The target is a HIT domain-containing protein from Actinomycetes: MFNHEPDGYRCPFCRVLAGIDDEANTQRDIVLRTADAAALIAPRWWPNNHGHVLVVPTAHHENLYDLPDRYGHAVHDVVRRVAVAMRDSYGCDGVSTRQHNEPAGDQDVWHHHVHVFPRYVGDDLHGSTPYERFVPG

The starting design is an 86-residue minibinder: SDDLLLKLILMAALFLQEGSDDENYADNPIRFDPDFDGIIIKFKKIKDDDDDEVEIEATLKDENGNVVAVYRIKIKGGRSHVKRIR

Predicted complex (target, then binder):
């Protein structure tokens, strides 16, 4: 609903979940996989929020508006598990989640995904600029 | 539990990004058990090869340096397997 993906869209999440590595997403980034959802280490990092996780439905659904309840529940369950595990392992002070719909909502990949960010007091997440973690030296 | 494995896999993912050839040390608190405060985790890359397989050993030590557990983490084909070996 309110779709923006082009014809023949090469979805990076569908590709990595199907076993196709590329420069941004590889198989070793998948940290959890259930039947209906997966969690991946993000290819782009914010300077003070390294290792944030993307949680996606395993089926291709572009956005939130018509995401089937089955996948919405599965994504939420994985987001919760990731958030708790992140708090306990990264030693962060908190967790933020973000989800974007359509270009005006800051969506840039046409497959539903929830960001799970480790947060630290003073980290300035909103004021910092992300980078691709695989930038060549 | 599944949550323990997820914690180890998340830390292993950060370790792999740092790109160390030998060892990397992460001083992060992990709550395995209510009796443990602060666990030192040392990662060692065992295998990272052309077969799309990565194998990591995670050694967990208490605050006194005693080994409390050793895990082997194998990542292949987008799946993670964790086995306690000590």
């Amino acid at each position: 609903m309110f779709n923006h993906e082009p014809d023949g869209y090469r979805c990076p999440f569908c590709r990595v979940l199907a076993g196709i590595d590329d420069e941004a997403n590889t198989q070793r980034d998948i940290v959890l996989r259930t039947a209906d959802a997966a969690a991946l280490i993000a290819p782009r990092w914010w300077p003070n929020n390294h290792g944030h996780v993307l949680v996606v439905p395993t089926a291709h659904h572009e956005n939130l508006y018509d995401l089937p309840d089955r996948y919405g529940h599965a994504v939420h369950d994985v987001v919760r598990r990731v958030a708790v595990a992140m708090r306990d392992s990264y030693g962060c002070d908190g967790v933020s989640t973000r989800q974007h719909n359509e270009p005006a909502g800051d969506q840039d990949v046409w497959h539903h995904h929830v960001h799970v960010f480790p947060r630290y007091v003073g980290d300035d997440l909103h004021g910092s600029t992300p980078y691709e973690r695989f930038v060549p030296g | 539990s599944d949550d323990l494995l997820l914690k180890l896999i998340l830390m292993a993912a950060l370790f792999l990004q740092e790109g160390s050839d030998d060892e990397n040390y992460a001083d992060n608190p992990i709550r395995f058990d209510p009796d443990f405060d602060g666990i030192i985790i040392k990662f060692k890359k065992i295998k990272d090869d052309d077969d799309d397989e990565v194998e990591i050993e995670a050694t967990l030590k208490d605050e006194n340096g005693n080994v409390v557990a050793v895990y082997r983490i194998k990542i292949k084909g987008g799946r993670s397997h964790v086995k306690r070996i000590r």

The binder lays its first helix across a largely hydrophobic patch that includes the target's V31, L32, I41, W45, A85 and Y90. Around it sit the target's charged R28, R81, D88 and R133. All structures and binding outcomes here are computed, not measured. Each step makes changes to the best design so far, and they carry forward only if the variant comes out ahead.

How does L14->N/Q17->M fare against the target, compared with the starting design?

Prediction: About equally. On the binder's helix, N14 trades leucine's packing against the target's W45 and Y90 for a hydrogen bond to Y90. M17 makes the opposite trade, losing a hydrogen bond to the target's R133 and adding contact with its I41. The effects may cancel, and the starting design stays.

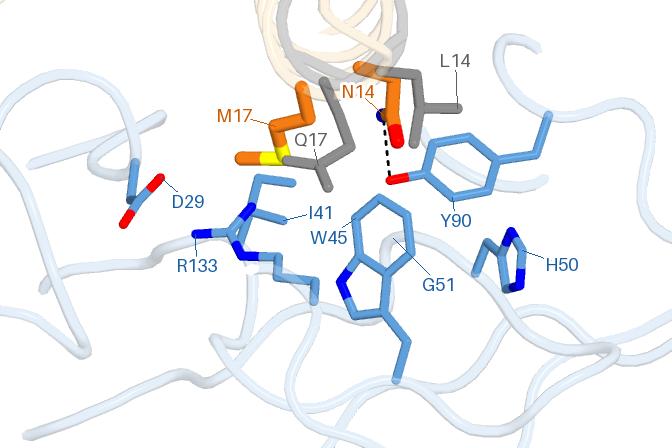
Q17->M and L14->N near the target's I41, W45, Y90 and R133, with old side chains gray, new ones orange and target residues blue. The close-ups each come from a single predicted structure, whose polar contacts are dashed; some don't hold up in repeat predictions, and the text doesn't count them.

If you try M11->L/A26->V, what outcome would you anticipate?

Prediction: An improvement, and both changes carry forward. The binder's L11 rests against the target's S89 just as methionine does, while loop position 26 makes no lasting contact either way. The contacts don't explain the gain.

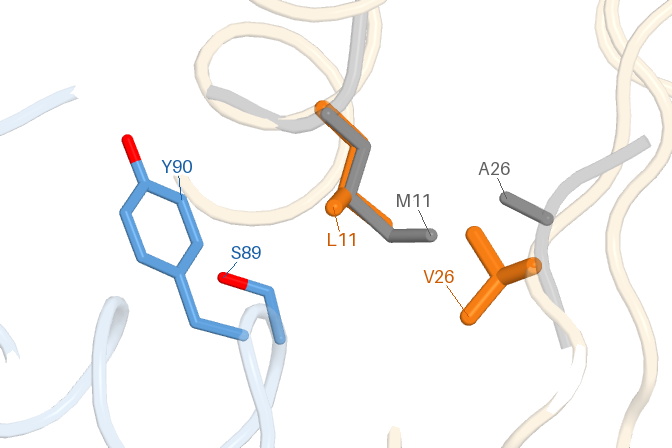
M11->L and A26->V, shown with the target's S89 and Y90.

Say we engineer R31->M/D48->A into the binder. Gain, loss or no real change?

Prediction: A large loss. Alanine at strand position 48 removes the salt bridge to the target's R28, whereas binder position 31 only grazes the target's D88 before and after. The missing charge pair is the likelier cause.

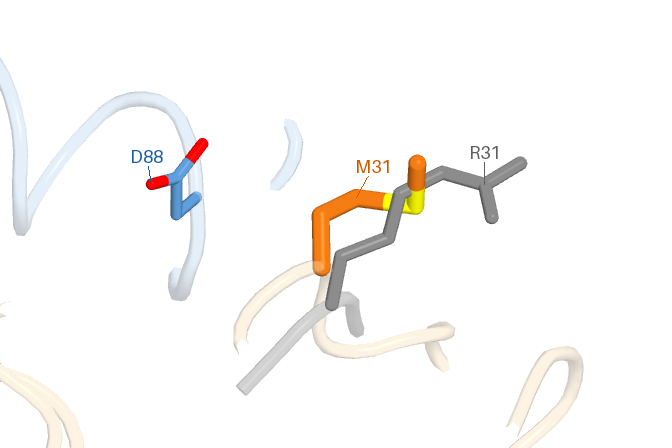
R31->M beside the target's D88.

Is binding better after L16->N/G77->N, or not?

Prediction: No, it's worse. Helix position 16 gives up a faint contact with the target's R28, and loop position 77 still just brushes its Q27. So little changes at the interface that the cost may lie in asparagine's poor fit to a helix.

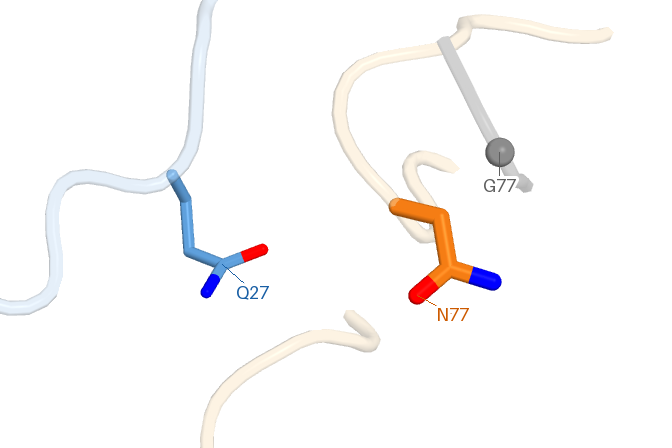
G77->N beside the target's Q27.

Is I9->V/L11->Y harmful or helpful?

Prediction: Very harmful, apparently. Beforehand, the binder's I9 sits on the target's V31 and its L11 on the target's S89. The variant cannot be placed reliably, so its contacts are unknown. One possibility is that tyrosine is too bulky for position 11.

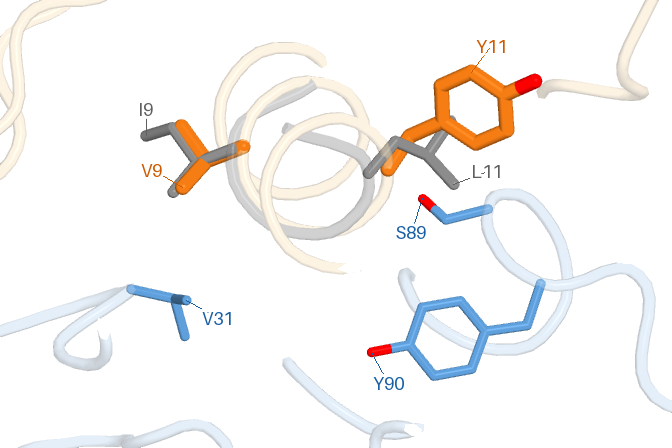
L11->Y and I9->V with the target's V31, S89 and Y90.

If we make L6->F/Q17->W, does binding suffer?

Prediction: Yes, severely. The binder's L6 nestles among the target's L32, R81 and A85, and its Q17 hydrogen-bonds to the target's D29 and R133. With aromatic rings at both positions, no trustworthy arrangement emerges. Crowding and lost hydrogen bonds are both plausible reasons.

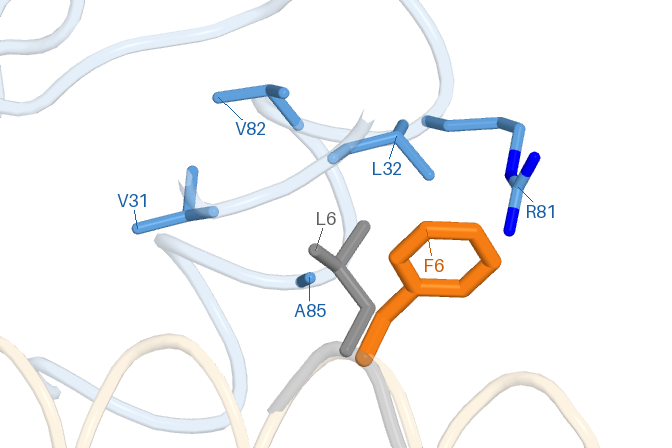
L6->F, overlaid on the earlier design's pose, among the target's V31, L32, R81, V82 and A85.

How does I9->L/L11->F/R31->L compare with the best design so far?

Prediction: It fares worse. The binder's L9 still meets the target's V31, and position 31 stays marginal. Its F11, however, only skims the target's S89 and Y90, while its Q17 loses the hydrogen bond to the target's D29. A ring at position 11 may seat the helix less well.

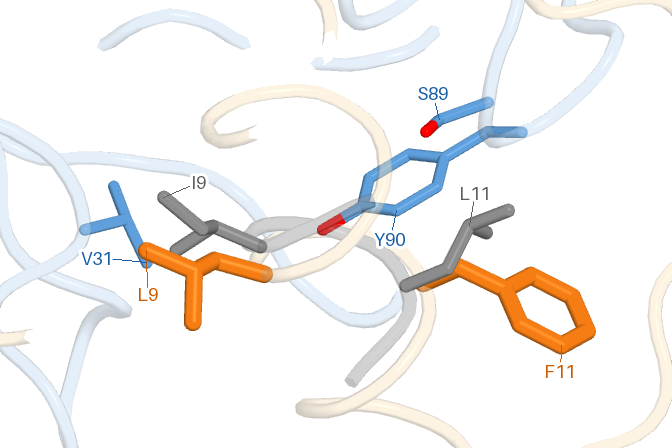
L11->F and I9->L with the target's V31, S89 and Y90.

What would you expect from L10->F/A13->E/I75->L?

Prediction: A steep decline, with no dependable placement of the binder. Before the changes, L10 lies on the target's V31 and A85, A13 on its I41, and I75 on its R28. Pushing a ring and a negative charge into the hydrophobic center probably disrupts the fit, though no single change can be blamed.

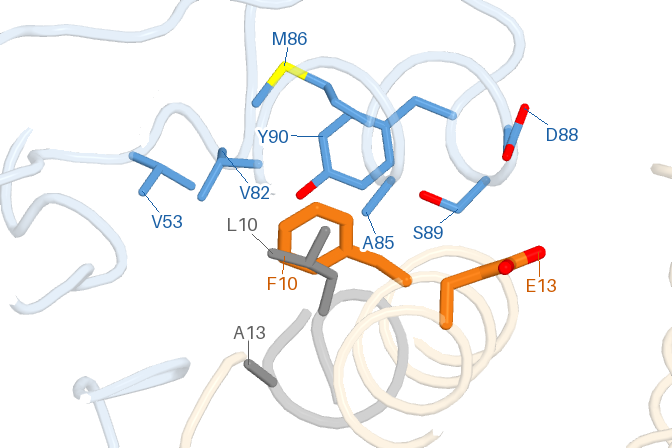
L10->F and A13->E with target residues including V82, A85, M86 and Y90.

Suppose we introduce L10->M/Q17->R. Gain, loss or no real change?

Prediction: Gain, and both changes are kept. The binder's flexible M10 holds on to the target's V31 and now reaches its M86 and Y90. R17 turns a hydrogen bond with the target's D29 into a salt bridge, bonds to the backbone of its A24 and R133, and stays against its W45. Arginine's reach and charge seem well suited here, but either change could contribute.

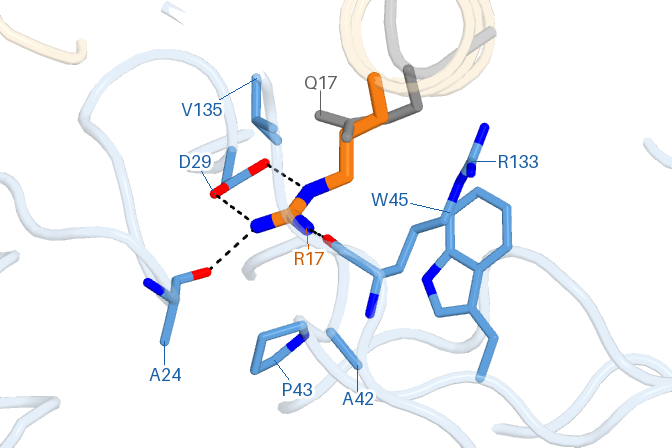
Q17->R among target residues including A24, D29, W45 and R133.

Does I30->F/V54->I make binding better, or not?

Prediction: No, worse. On the binder's strands, I54 preserves valine's contact with the target's R28, but F30 only grazes its D88 and S89, where isoleucine sits firmly on S89. Nearby backbone hydrogen bonds rearrange too, suggesting that the ring fits this edge awkwardly.

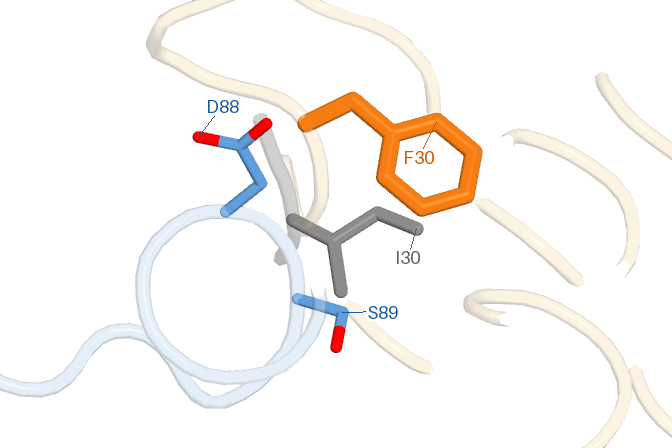
I30->F beside the target's D88 and S89.

Does K7->D/E18->Q/I30->L help or harm?

Prediction: It appears to harm. On the binder's helix, D7 replaces a salt bridge to the target's D88 with a like-charge encounter, and Q18 loses the salt bridge to its R133. L30 also loosens from the target's S89. Poorer charge matching is a reasonable explanation.

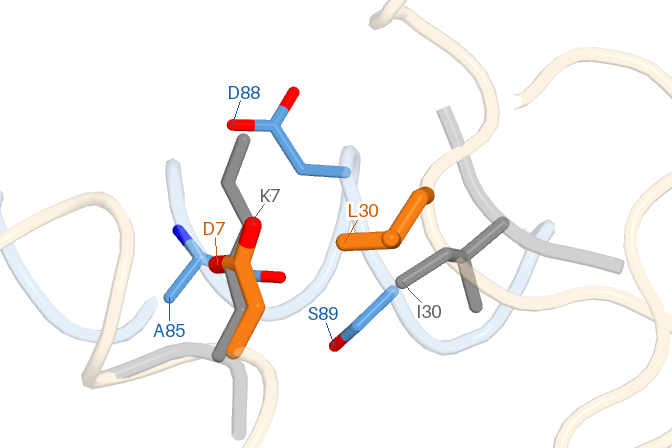
K7->D and I30->L with the target's A85, D88 and S89.

Would binding suffer with A13->Y/L16->Y/I30->N?

Prediction: Yes, badly. The binder's Y13 hydrogen-bonds to the target's backbone at R28 and I30, and Y16 also bonds to that R28. Yet the binder shifts, its N30 disengages, and its L11 and L14 lose some packing. The new bonds seem to come at the price of displacing the helix.

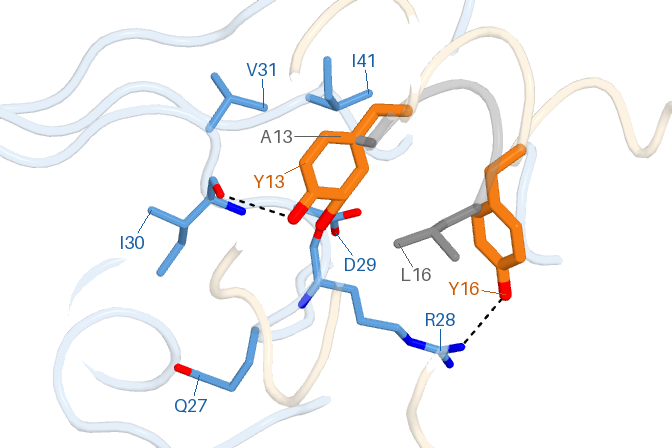
A13->Y and L16->Y with the target's Q27 through V31 and I41.

How does R17->N/S80->A fare against the best design so far?

Prediction: Far worse. The binder's N17 can hydrogen-bond to the target's D29 and R133, but the salt bridge and the bond to its A24 disappear. Strand position 80 loses only a glancing contact with the target's I30, so the short, neutral side chain at 17 is the main suspect.

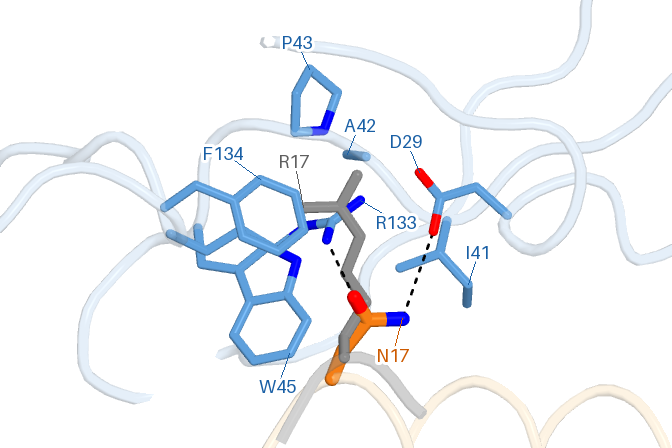
R17->N among target residues including D29, W45 and R133.

What do you anticipate for K7->M/L14->F/R31->K?

Prediction: A decline. The binder's M7 keeps lysine's packing but cannot form its salt bridge to the target's D88, and position 31 loses a backbone hydrogen bond to that same residue. F14 exchanges the target's I41 for H50. The weaker hold on D88 may matter, although the effects cannot be separated.

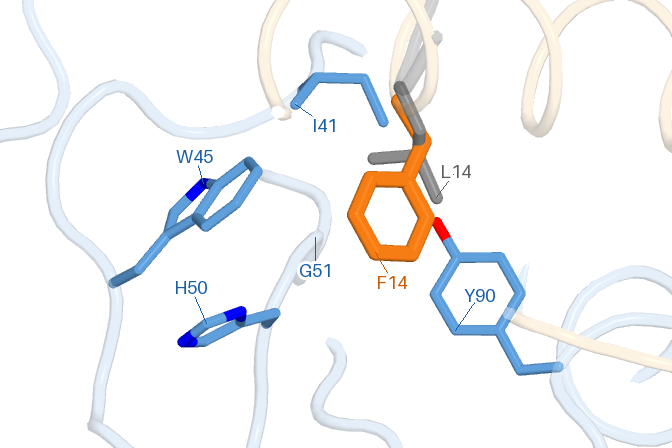
L14->F with the target's I41, W45, H50, G51 and Y90.

Say we build in D3->P/L14->V/G78->S. Gain, loss or no real change?

Prediction: Loss. The binder's V14 retains the target's I41 and W45 but no longer reaches its G51 and Y90. In the loops, P3 drops a faint contact with the target's R81, while S78 settles against its I30. Valine may simply be too short for position 14.

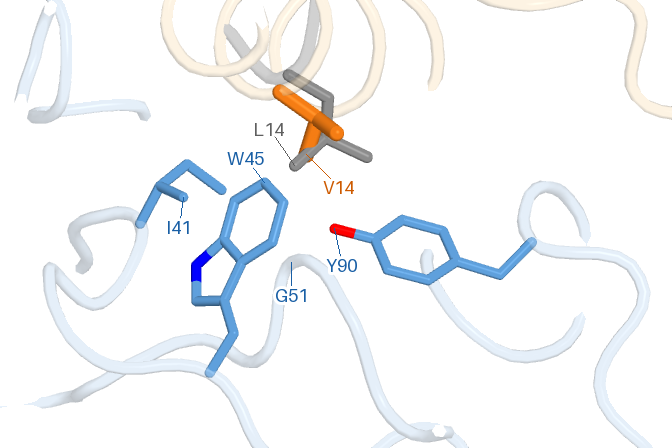
L14->V with the target's I41, W45, G51 and Y90.

Is binding any better after R17->Q/G77->A?

Prediction: No, it's worse. Restoring the binder's glutamine leaves hydrogen bonds to the target's D29 and R133 but removes the salt bridge, and position 77 still only brushes the target's Q27. Since the binder's M10 remains, this suggests that arginine contributes in its own right.

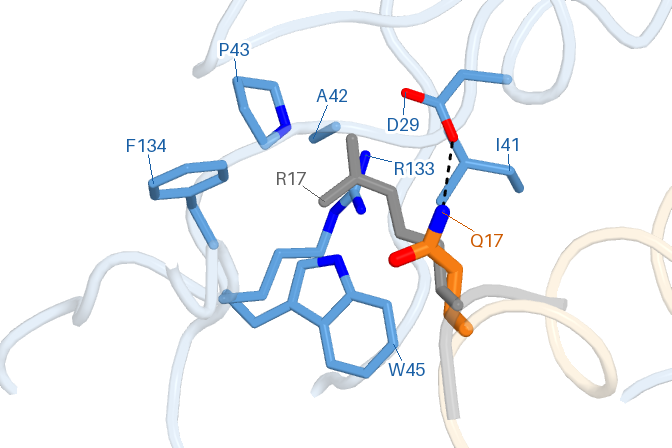
R17->Q among target residues including D29, W45 and R133.

Is L11->T/L16->I/N28->Q harmful or helpful?

Prediction: Harmful, it seems. The binder's T11 loses most of leucine's contact with the target's S89 and Y90, and I16 pulls back from its R28. Loop residue Q28 adds only a light touch on the target's Y90. Threonine and isoleucine branch close to the backbone, which probably suits these helix positions less well.

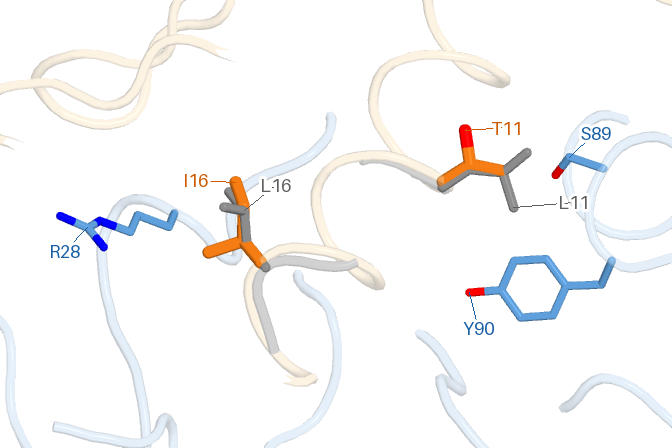
L11->T and L16->I with the target's R28, S89 and Y90.

If we make L14->K/D52->G/G77->N, does binding suffer?

Prediction: No, it improves, and all three changes are kept. The binder's K14 lies along the target's W45, G51 and Y90, exchanging I41 for H50. Lysine's long chain and positive tip can both suit aromatic neighbors. Still, F14 reaches the same residues in a losing variant, and binder positions 52 and 77 gain no contacts, so the cause remains uncertain.

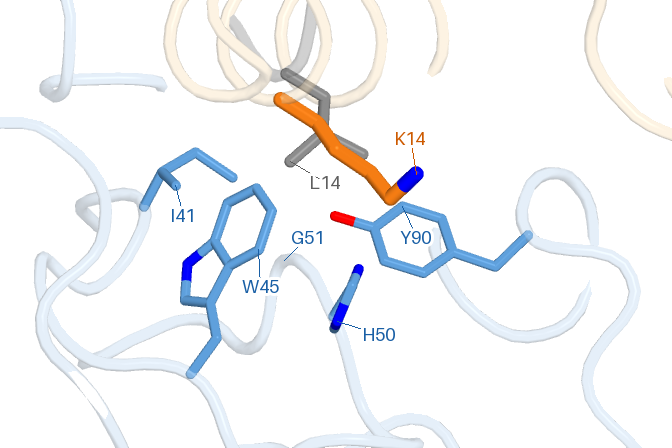
L14->K with the target's I41, W45, H50, G51 and Y90.

How does I9->V/R31->K fare next to the best design so far?

Prediction: About equally, so neither change is kept. The binder's V9 still covers the target's V31, while K31 loses the backbone hydrogen bond to its D88 at no evident cost. This tolerance points to L11->Y as the likelier problem in the earlier step containing I9->V.

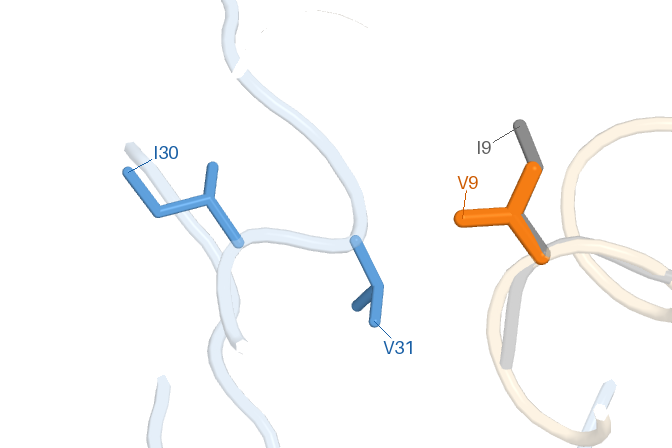
I9->V beside the target's I30 and V31.

The best design overall carries L10->M/M11->L/L14->K/Q17->R/A26->V/D52->G/G77->N. Its interface is modelled with confidence, and it is predicted to bind far better than the starting design.

Its sequence is: SDDLLLKLIMLAAKFLREGSDDENYVDNPIRFDPDFDGIIIKFKKIKDDDDGEVEIEATLKDENGNVVAVYRIKIKNGRSHVKRIR

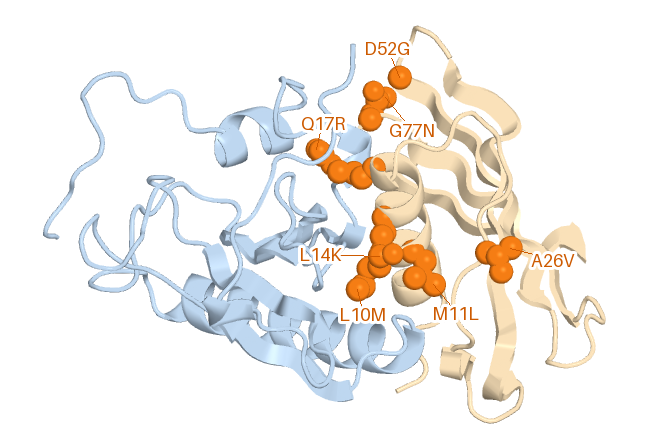
The final complex, with the target pale blue, the binder pale orange and side chains that differ from the start as orange spheres.

What does this target want from a binder? The predictions favor a helix with a nonaromatic, hydrophobic center: L6 and M10 against the target's V31 and A85, a modest aliphatic residue at 9, L11 against the target's S89 and Y90, and a small A13 over its I41. Position 14 appears to need enough reach to span the target's W45 and Y90, as lysine does. The best-supported choice is arginine at 17, paired with the target's D29. At the edges, the favored designs keep the binder's K7 paired with the target's D88, its D48 and L16 against the target's R28, and its I30 on the target's S89.

Because the changes come in groups, the warnings are inferences. The predictions argue against aromatic rings at binder positions 6, 10, 11, 13 and 17, shorter side chains in place of R17, and giving up the flanking salt bridges at 7 and 48.